Substitutions in an antibody Fv designed against a helix-turn-helix transcriptional regulator

The target was a helix-turn-helix transcriptional regulator from Eubacteriales, possibly a single domain of the full protein. The site lay mostly on helices and extended into the adjoining loops.

Target sequence: MNVTYKKLWKLLIDKQITAADIRRATELSSCTMSKLRHDEPVSITVLLKVAAVLDCDISDMCEFEKSSVDR

Starting Fv: VH: QVQLVQSGAEVKKPGSSVKVSCKASGGPIYYYPVSWVRQAPGQGLEWMGGILAHLGKTNYAQKFQGRVTITADESTSTAYMELSSLRSEDTAVYYCARSKIIFLPPSGGAASTMSIWGQGTTVTVSS VL: QSALTQPASVSASPGQSITISCTGTSSDIGGSAAVSWYQQHPGKAPKLLIFDVSKRPSGVSHRFSGSKSGNTASLTISGLQAEDEADYYCSSSASLTNAVFGTGTKVTVL

Folding the sequences together gives this model.
């Protein structure tokens, strides 16, 4: 199981919110923002902070994908 | 849907304190700006203060500075407002509100807009 | 700090349009700030009607519209109906943990 944040980035476009806006309103680190951009796992707390900024549910920002690279 | 449920009405004597609770159901409160607003009988809305608990940010209207304390508890999804040294003019309905965040181009700042309101708590201060 | 200035009352007949003004300064309404409008019926909590100057939340009638020019924001109610009889407050916010309300306007439907 892998996580993807494609929903998050589409939602930002729809709401006209930038990644910089998210960082300012949450005080998330550049490392954490990089994880979101590269579909790397982050804590539920990070997702709660971003969901509050976007006024959405966690399910609006991410989903799980079956891993095709897991051998 | 998120709902805010406030604690019940209170009758207080002058000089005492009151602590009103505001519990969120259907969603968290700790990660959202939360404001406290009061309304004296026949009067308008008056902003008292606000909190963004996960960032440790709290601000109070100058009129209430030194008498009001606003806190939040992540584990119970509850915000609190405590007003001390009560006077008869503090008789009012006290509302909590959870805000949505509004971004302010081009400055890059952010503001809060009170989108979800509690039902209000009547506090009566009388001898 | 200082309340935003609104007219104390406005009245009109059903079907007419009214506009409620909300006047502040260059440091609030006229500056980089979010402007919102709230409707309050007697004995009820306020309800968000307009946010970010002109945007409507889901479920709010298109009869309500907002705008601003200079230091004045405006709420317009078109096609006035009996249920629009309420108190209306503007508000301005420039940070995550601050807001200021207008003095309030009572709308009477004749």
């Amino acid at each position: 199981m892998n996580v993807t944040y494609k929903k998050l980035w589409k939602l930002l476009i729809d709401k006209q919110i930038t990644a910089a806006d998210i960082r300012r309103a949450t005080e998330l680190s550049s490392c954490t923002m990089s994880k979101l951009r590269h579909d790397e796992p982050v804590s539920i707390t990070v997702l709660l902070k971003v969901a509050a900024v976007l006024d959405c549910d966690i399910s609006d920002m991410c989903e799980f994908e079956k891993s095709s690279v897991d051998r | 849907q998120v709902q805010l449920v406030q604690s019940g009405a209170e009758v207080k004597k002058p000089g005492s304190s009151v602590k009103v609770s505001c519990k969120a159901s259907g969603g968290p409160i700790y990660y959202y700006p939360v404001s406290w607003v009061r309304q004296a009988p026949g009067q308008g809305l008056e902003w008292m203060g606000g909190i963004l608990a996960h960032l440790g940010k709290t601000n109070y209207a100058q009129k209430f500075q030194g008498r009001v304390t606003i806190t939040a508890d992540e584990s119970t999804s509850t915000a609190y407002m405590e007003l001390s040294s009560l006077r008869s003019e503090d008789t009012a309905v006290y509302y909590c509100a959870r805000s949505k965040i509004i971004f302010l181009p081009p400055s890059g700042g952010a503001a809060s807009t009170m989108s979800i309101w509690g039902q209000g708590t009547t506090v009566t201060v009388s001898s | 700090q200082s309340a935003l200035t609104q007219p104390a009352s406005v009245s009109a007949s059903p079907g007419q349009s009214i506009t409620i003004s909300c006047t502040g300064t260059s440091s609030d309404i006229g500056g980089s700030a979010a402007v919102s409008w709230y409707q309050q019926h007697p004995g009820k909590a306020p309800k968000l009607l307009i946010f970010d100057v002109s945007k409507r939340p889901s479920g709010v009638s298109h009869r309500f519209s907002g705008s601003k020019s200079g230091n004045t924001a405006s709420l317009t109610i078109s096609g006035l109906q009996a249920e629009d009889e309420a108190d209306y407050y503007c508000s301005s916010s420039a940070s995550l943990t601050n807001a200021v309300f207008g003095t309030g306007t009572k709308v009477t439907v004749l």

Numbering is sequential along each chain. Binder residues are prefixed VH or VL, and unprefixed residues belong to the target. Initially, CDR-H1 lay against T45, L48, K49 and A52, CDR-H2 met E27 and K49, and CDR-H3 reached I17, D21, R24, A25, V53 and D55. All structures, and the effect of every substitution on binding, were computed rather than measured. Each variant was built from and compared with the best design so far, called the working design.

The first variant combined VH T58I in CDR-H2 with VH A110I in CDR-H3, where neither original residue made steady target contact. Binding was evaluated for the pair, which was predicted to help, and both were kept. VH I110 rested against R24 and A25, while VH I58 stayed clear of the target. The longer hydrophobic side chain at VH 110 offered a plausible explanation, although the substitutions were not separated.

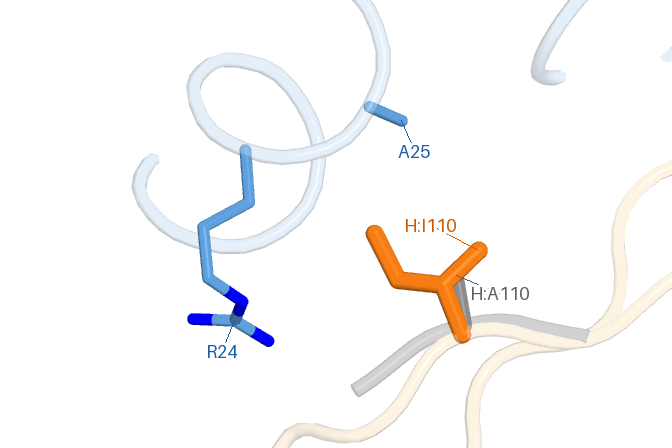
VH A110I beside R24 and A25, with the old side chain in gray, the new one in orange and target residues in blue. Only one of the repeated predictions is pictured each time, with dashes for its possible hydrogen bonds; only those that persist from model to model count as bonds in the text.

VH I29L and VH Y30F altered neighboring CDR-H1 residues, neither in steady contact with the target. Predicted affinity increased relative to the working design, and both were carried forward. The new residues also stayed off the target, so contacts did not explain the gain.

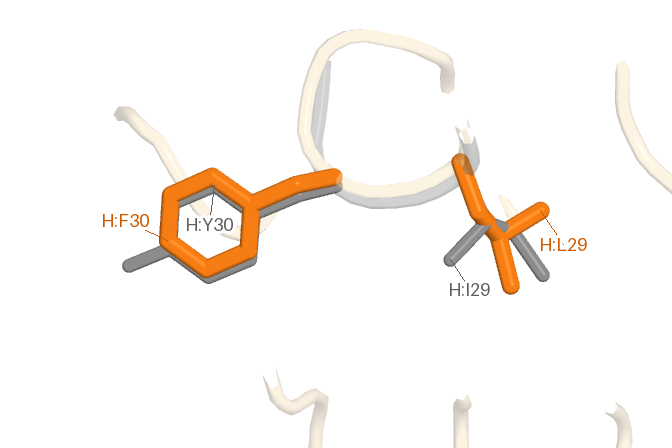
VH I29L and VH Y30F, with no target residue near enough to be drawn.

VH F103A removed a CDR-H3 ring that lay against I17, D21, A25 and V53. In terms of predicted binding, this was a large step backward. The variant could not be placed reliably on the target. Because the substitution was made alone, it suggested that the ring anchored the loop, covering a mostly nonpolar patch that a methyl group could not fill.

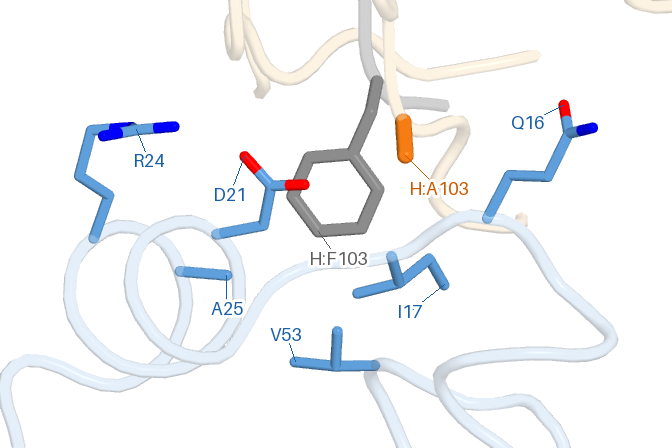
VH F103A with Q16, I17, D21, R24, A25 and V53.

VH Y31F took the hydroxyl from a CDR-H1 tyrosine contacting T45, L48 and K49, while VH R98D reversed a CDR-H3 charge paired with D55. After these substitutions, the binder showed a large loss in predicted affinity. Its position on the target became uncertain. An aspartate facing D55 could have turned attraction into repulsion, but the missing hydroxyl may also have mattered.

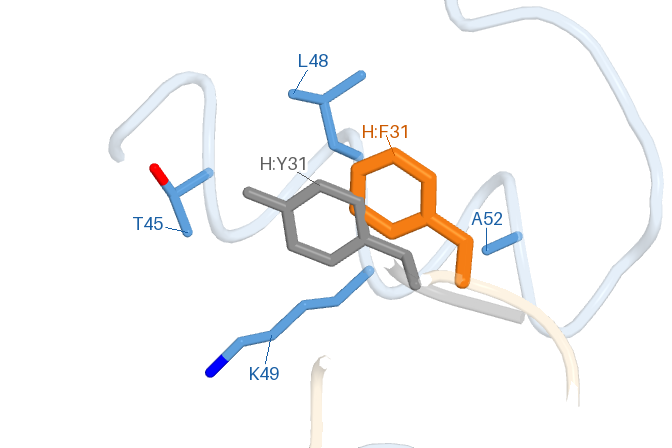
VH Y31F with T45, L48, K49 and A52.

VH F103W enlarged the ring on the I17 and V53 patch, and VH G108R replaced a CDR-H3 glycine whose backbone hydrogen-bonded to R24. Against the working design, modelled binding was far weaker. No dependable binding arrangement emerged. The indole may have crowded the patch, and the arginine may have been repelled by R24 or restricted the loop.

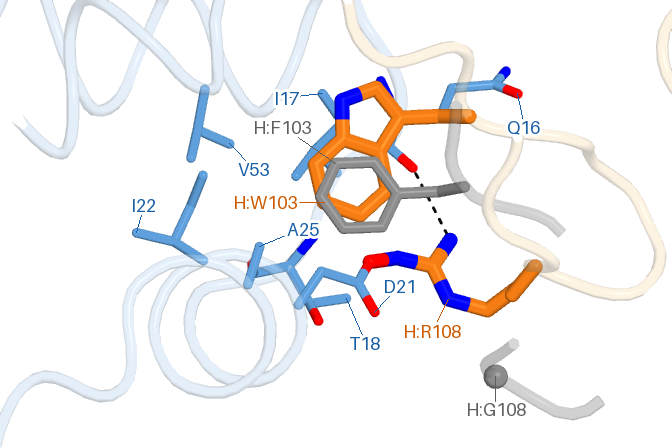
VH F103W and VH G108R with nearby target residues, including I17, D21, A25 and V53.

VH Y31M and VH F103H replaced the rings lying against L48 and K49 and against I17 and V53, respectively. Together they greatly decreased the binder's predicted affinity for the target. The complex could not be modelled with confidence. Methionine lacks a flat aromatic face, and histidine is smaller and more polar than phenylalanine, so either could have weakened the packing.

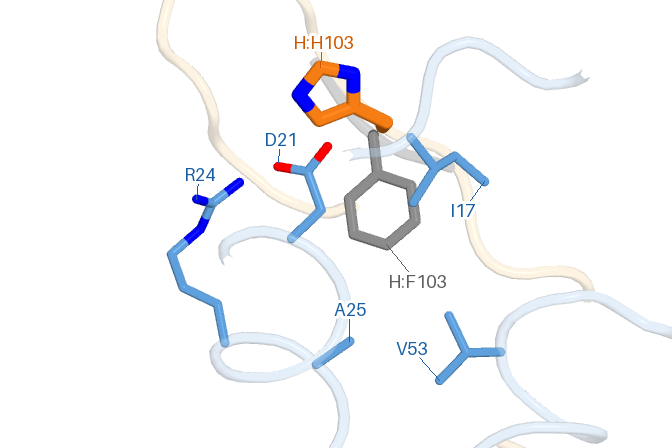
VH F103H, laid onto the earlier design's pose, with I17, D21, R24, A25 and V53.

VH Y31W enlarged the ring beside T45, L48 and K49, and VH G108D added an acid where the backbone bonded to R24. Binding was evaluated for the combination, which was predicted to hurt it greatly. Yet VH W31 kept the same neighbors, and VH D108 retained the hydrogen bond while adding packing and a salt bridge with R24. These contacts did not account for the loss, although strain from either larger residue was possible.

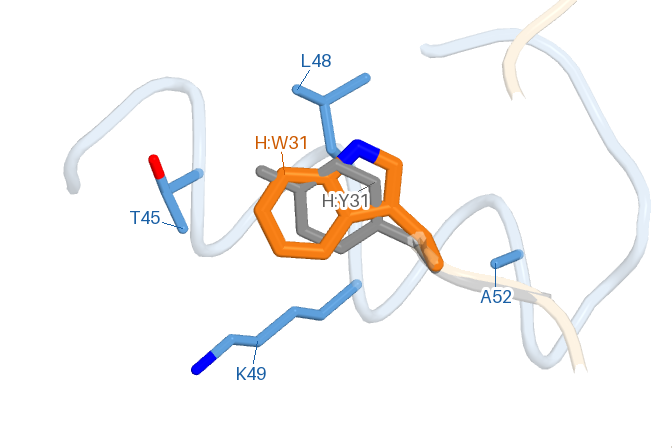
VH Y31W with T45, L48, K49 and A52.

VH P28L replaced a CDR-H1 proline that had no steady target contact. Predicted affinity increased relative to the working design, and the leucine was retained. It reached L48, while a hydrogen bond that the working design made from VH Y32 to D55 disappeared. The new leucine-to-leucine contact, perhaps aided by a less constrained backbone, apparently outweighed that loss.

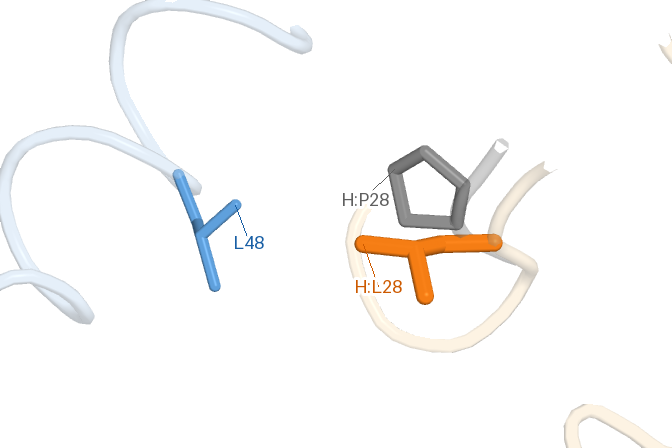
VH P28L beside L48.

VH F103N and VH G108Q put amides in place of the ring covering I17, D21, A25 and V53 and the glycine bonded to R24. For predicted binding, the pair was a major setback. VH N103 only grazed I17, D21 and V53, and VH Q108 made marginal contact with R24 without the hydrogen bond. A small polar residue probably suited the nonpolar patch poorly, though both positions had lost interactions.

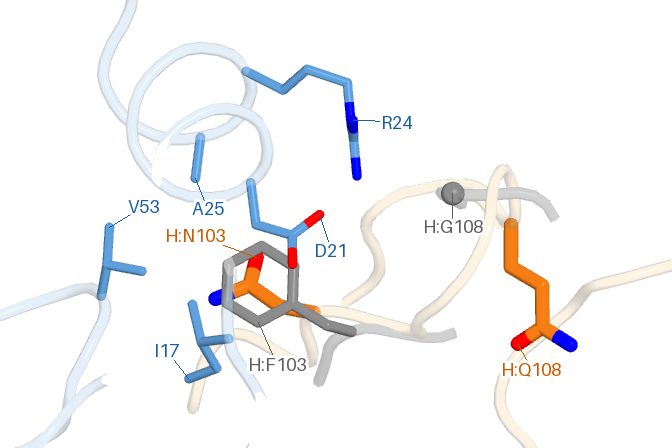
VH F103N and VH G108Q with I17, D21, R24, A25 and V53.

VH Y31D exchanged the ring beside L48 and K49 for an acid, and VH G108S added a small side chain to the glycine bonded to R24. After these changes, expected affinity fell far below that of the working design. VH D31 merely brushed L48, K49 and A52, and VH S108 had no steady contact. The loosening of both loops' hold on the target probably explained the decline.

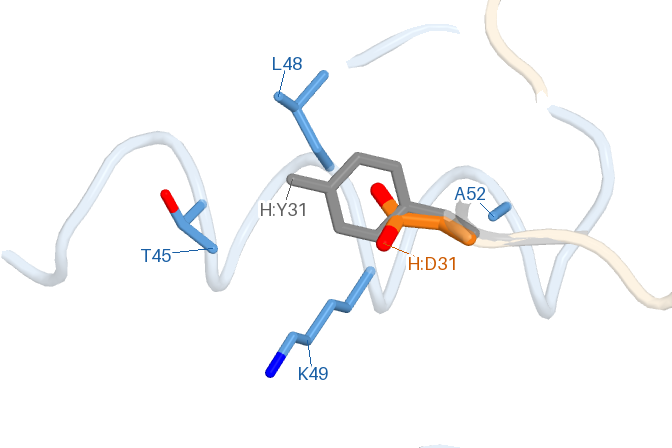
VH Y31D with T45, L48, K49 and A52.

VH I101Y replaced a CDR-H3 isoleucine touching V53, and VH F103W enlarged the nearby ring on I17, D21, A25 and V53. Compared with the working design, predicted binding was weaker. VH Y101 extended to A52, and VH W103 added contact with I22 and a hydrogen bond to the V53 backbone, but VH I110 lost R24. The bulkier residues may have shifted the loop. The loss was smaller than when the tryptophan accompanied VH G108R, so it did not always abolish docking.

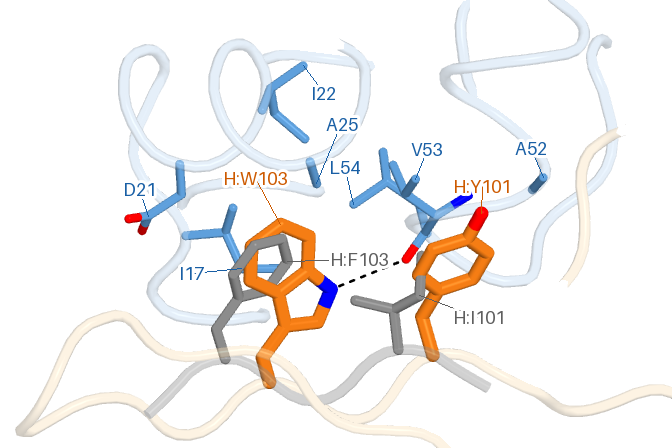
VH I101Y and VH F103W with nearby target residues, including I17, I22, A52 and V53.

VH L29I restored the original residue at a position without steady target contact. The change did not appreciably alter the binder's predicted affinity, and leucine remained in the working design. The isoleucine likewise stayed off the target. This hinted that VH Y30F had supplied the earlier CDR-H1 gain, although it was never tested alone.

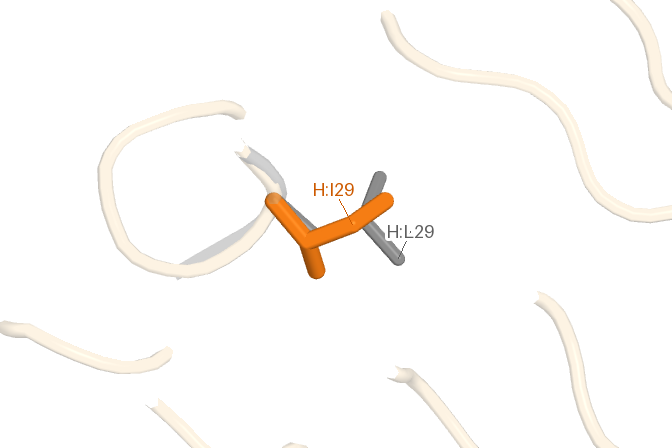
VH L29I, with no target residue within drawing range.

VH Y31D was next made by itself, removing the ring that lay against T45, L48 and K49. Binding was evaluated for this substitution, which was predicted to harm it severely. No reliable placement on the target was found. The acid was therefore damaging even without VH G108S. Despite the nearby positive charge, this surface seemed to favor a ring covering L48 and the aliphatic stem of K49.

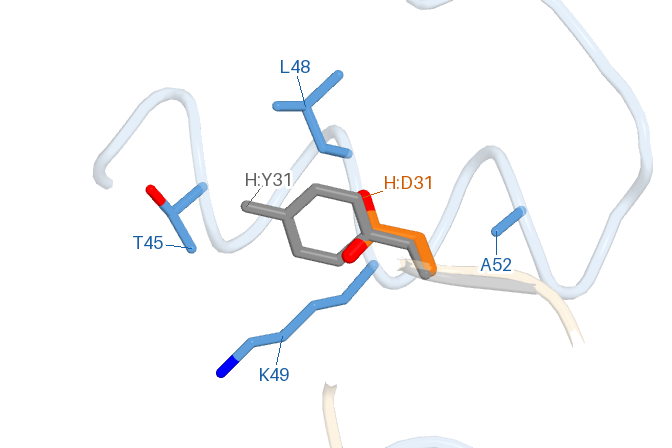
VH Y31D, superposed on the earlier design's pose, with T45, L48, K49 and A52.

VH K57S removed a CDR-H2 salt bridge to E27, and VH I110V shortened the side chain resting on R24 and A25. Predicted affinity decreased relative to the working design. Neither replacement held steady contact with the target. Both were probably too short to reach their former partners, but the loss could not be apportioned between them.

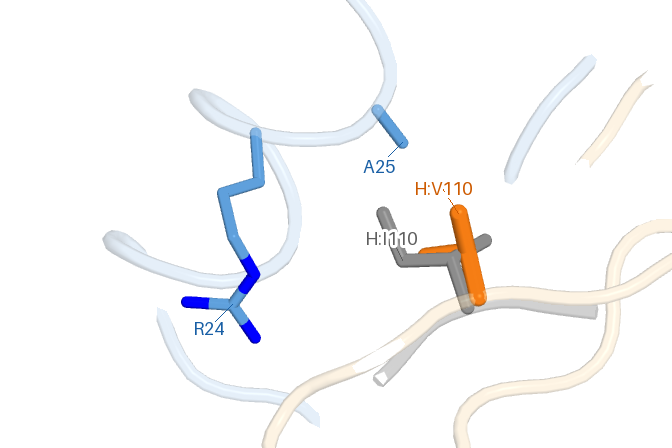
VH I110V with R24 and A25.

VH P105R in CDR-H3 and VL S95T in CDR-L3 changed residues that had no steady target contact. In terms of predicted binding, the variant was an improvement, and it became the working design. VH R105 formed a salt bridge with D21 and a hydrogen bond to the Q16 backbone, while VL T95 stayed away from the target. The arginine's bonds were the likelier source of the gain, despite the like charge of R24 nearby, though no variant isolated it.

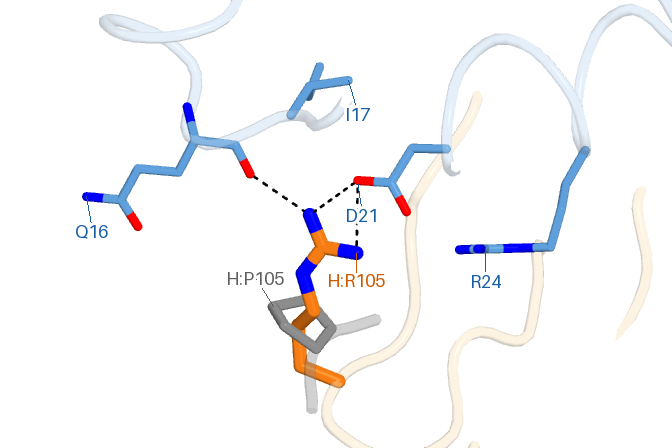
VH P105R with Q16, I17, D21 and R24.

VH L28A trimmed the leucine touching L48, and VH Y31N replaced the tyrosine, which by then contacted L48 and K49. After these substitutions, the binder showed a steep drop in predicted affinity. VH A28 no longer reached the target, and VH N31 only skimmed L48, K49 and A52. The pair probably stripped away much of the hydrophobic cover over L48.

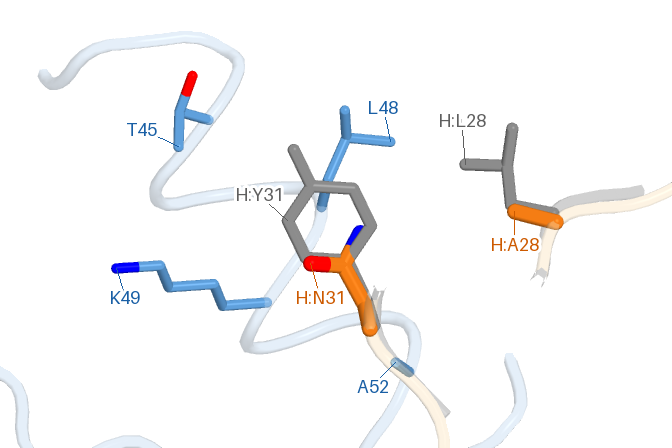
VH L28A and VH Y31N with T45, L48, K49 and A52.

VH F103V replaced the ring on I17, D21, A25 and V53, and VH R105I replaced the arginine bonded to Q16 and D21. Relative to the working design, computed binding was much weaker. VH V103 retained only I17 and D21, and VH I105 leaned on Q16 without polar bonds. VH R98 also lost its salt bridge to D55, and VH I110 its contact with R24. Hydrophobicity without the original shape and charge appeared insufficient to hold CDR-H3 in place.

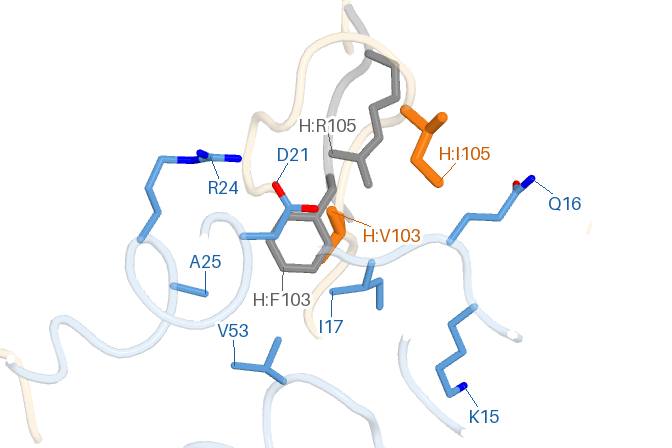
VH F103V and VH R105I with nearby target residues, including Q16, I17, D21, R24 and V53.

VH H54Q changed a CDR-H2 histidine lying against K49, and VH G108Y put a ring on the glycine bonded to R24. The two changes decreased the binder's predicted affinity for the target. VH Q54 still touched K49, and VH Y108 preserved the backbone hydrogen bond, so the contacts left the loss unexplained.

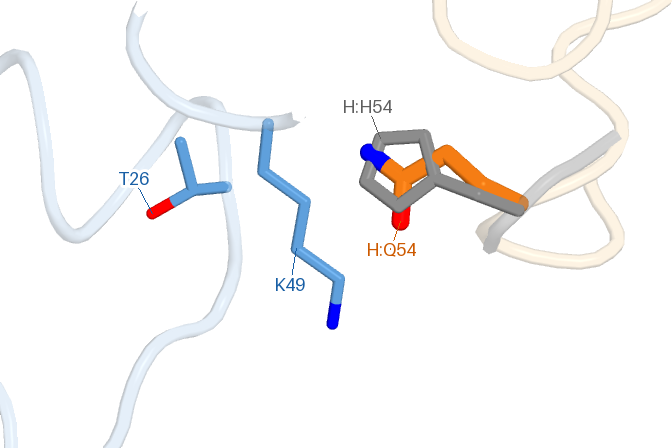
VH H54Q with T26 and K49.

The best design overall was the one obtained on adding VH P105R and VL S95T. It also carried VH P28L, VH Y30F, VH T58I and VH A110I. Its interface was modelled with confidence, and it was predicted to bind far better than the starting Fv.

Final Fv: VH: QVQLVQSGAEVKKPGSSVKVSCKASGGLLFYYPVSWVRQAPGQGLEWMGGILAHLGKINYAQKFQGRVTITADESTSTAYMELSSLRSEDTAVYYCARSKIIFLRPSGGIASTMSIWGQGTTVTVSS VL: QSALTQPASVSASPGQSITISCTGTSSDIGGSAAVSWYQQHPGKAPKLLIFDVSKRPSGVSHRFSGSKSGNTASLTISGLQAEDEADYYCSSSATLTNAVFGTGTKVTVL

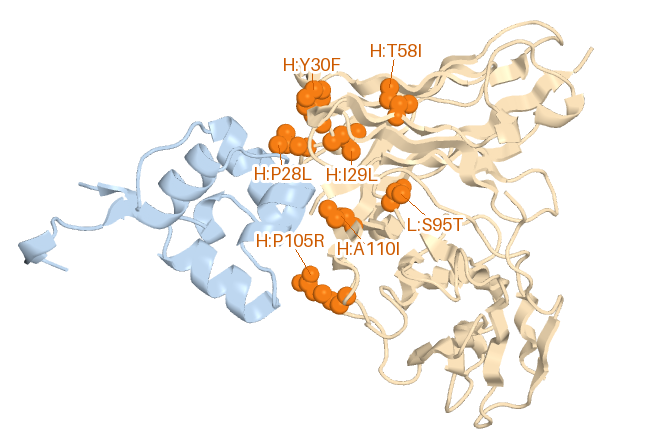
The final complex, with the target in pale blue, the binder in pale orange and side chains that differ from the start as orange spheres.

Overall, the predictions favored a binder that covered two largely nonpolar patches and paired with the acids around them. The patch formed by I17, A25 and V53 was best served by phenylalanine at VH 103, flanked by isoleucines at VH 101 and VH 110. The surface around L48 and K49 favored tyrosine at VH 31 and leucine at VH 28, with VH Y32 and VH H54 alongside. Long basic side chains at VH 57, VH 98 and VH 105 complemented E27, D55 and D21, respectively, although none was tested alone. Glycine remained preferable at VH 108, beside R24, with the caveat that every replacement accompanied another substitution.

The predictions argued against small or polar replacements for the rings at VH 31 and VH 103, and no variant enlarging either ring fared well. They also disfavored variants that removed salt bridges or shortened the flanking hydrophobic residues. Added contacts did not guarantee stronger predicted binding, and the gains came from leaving the established interface residues intact while changing positions that had not yet engaged the target.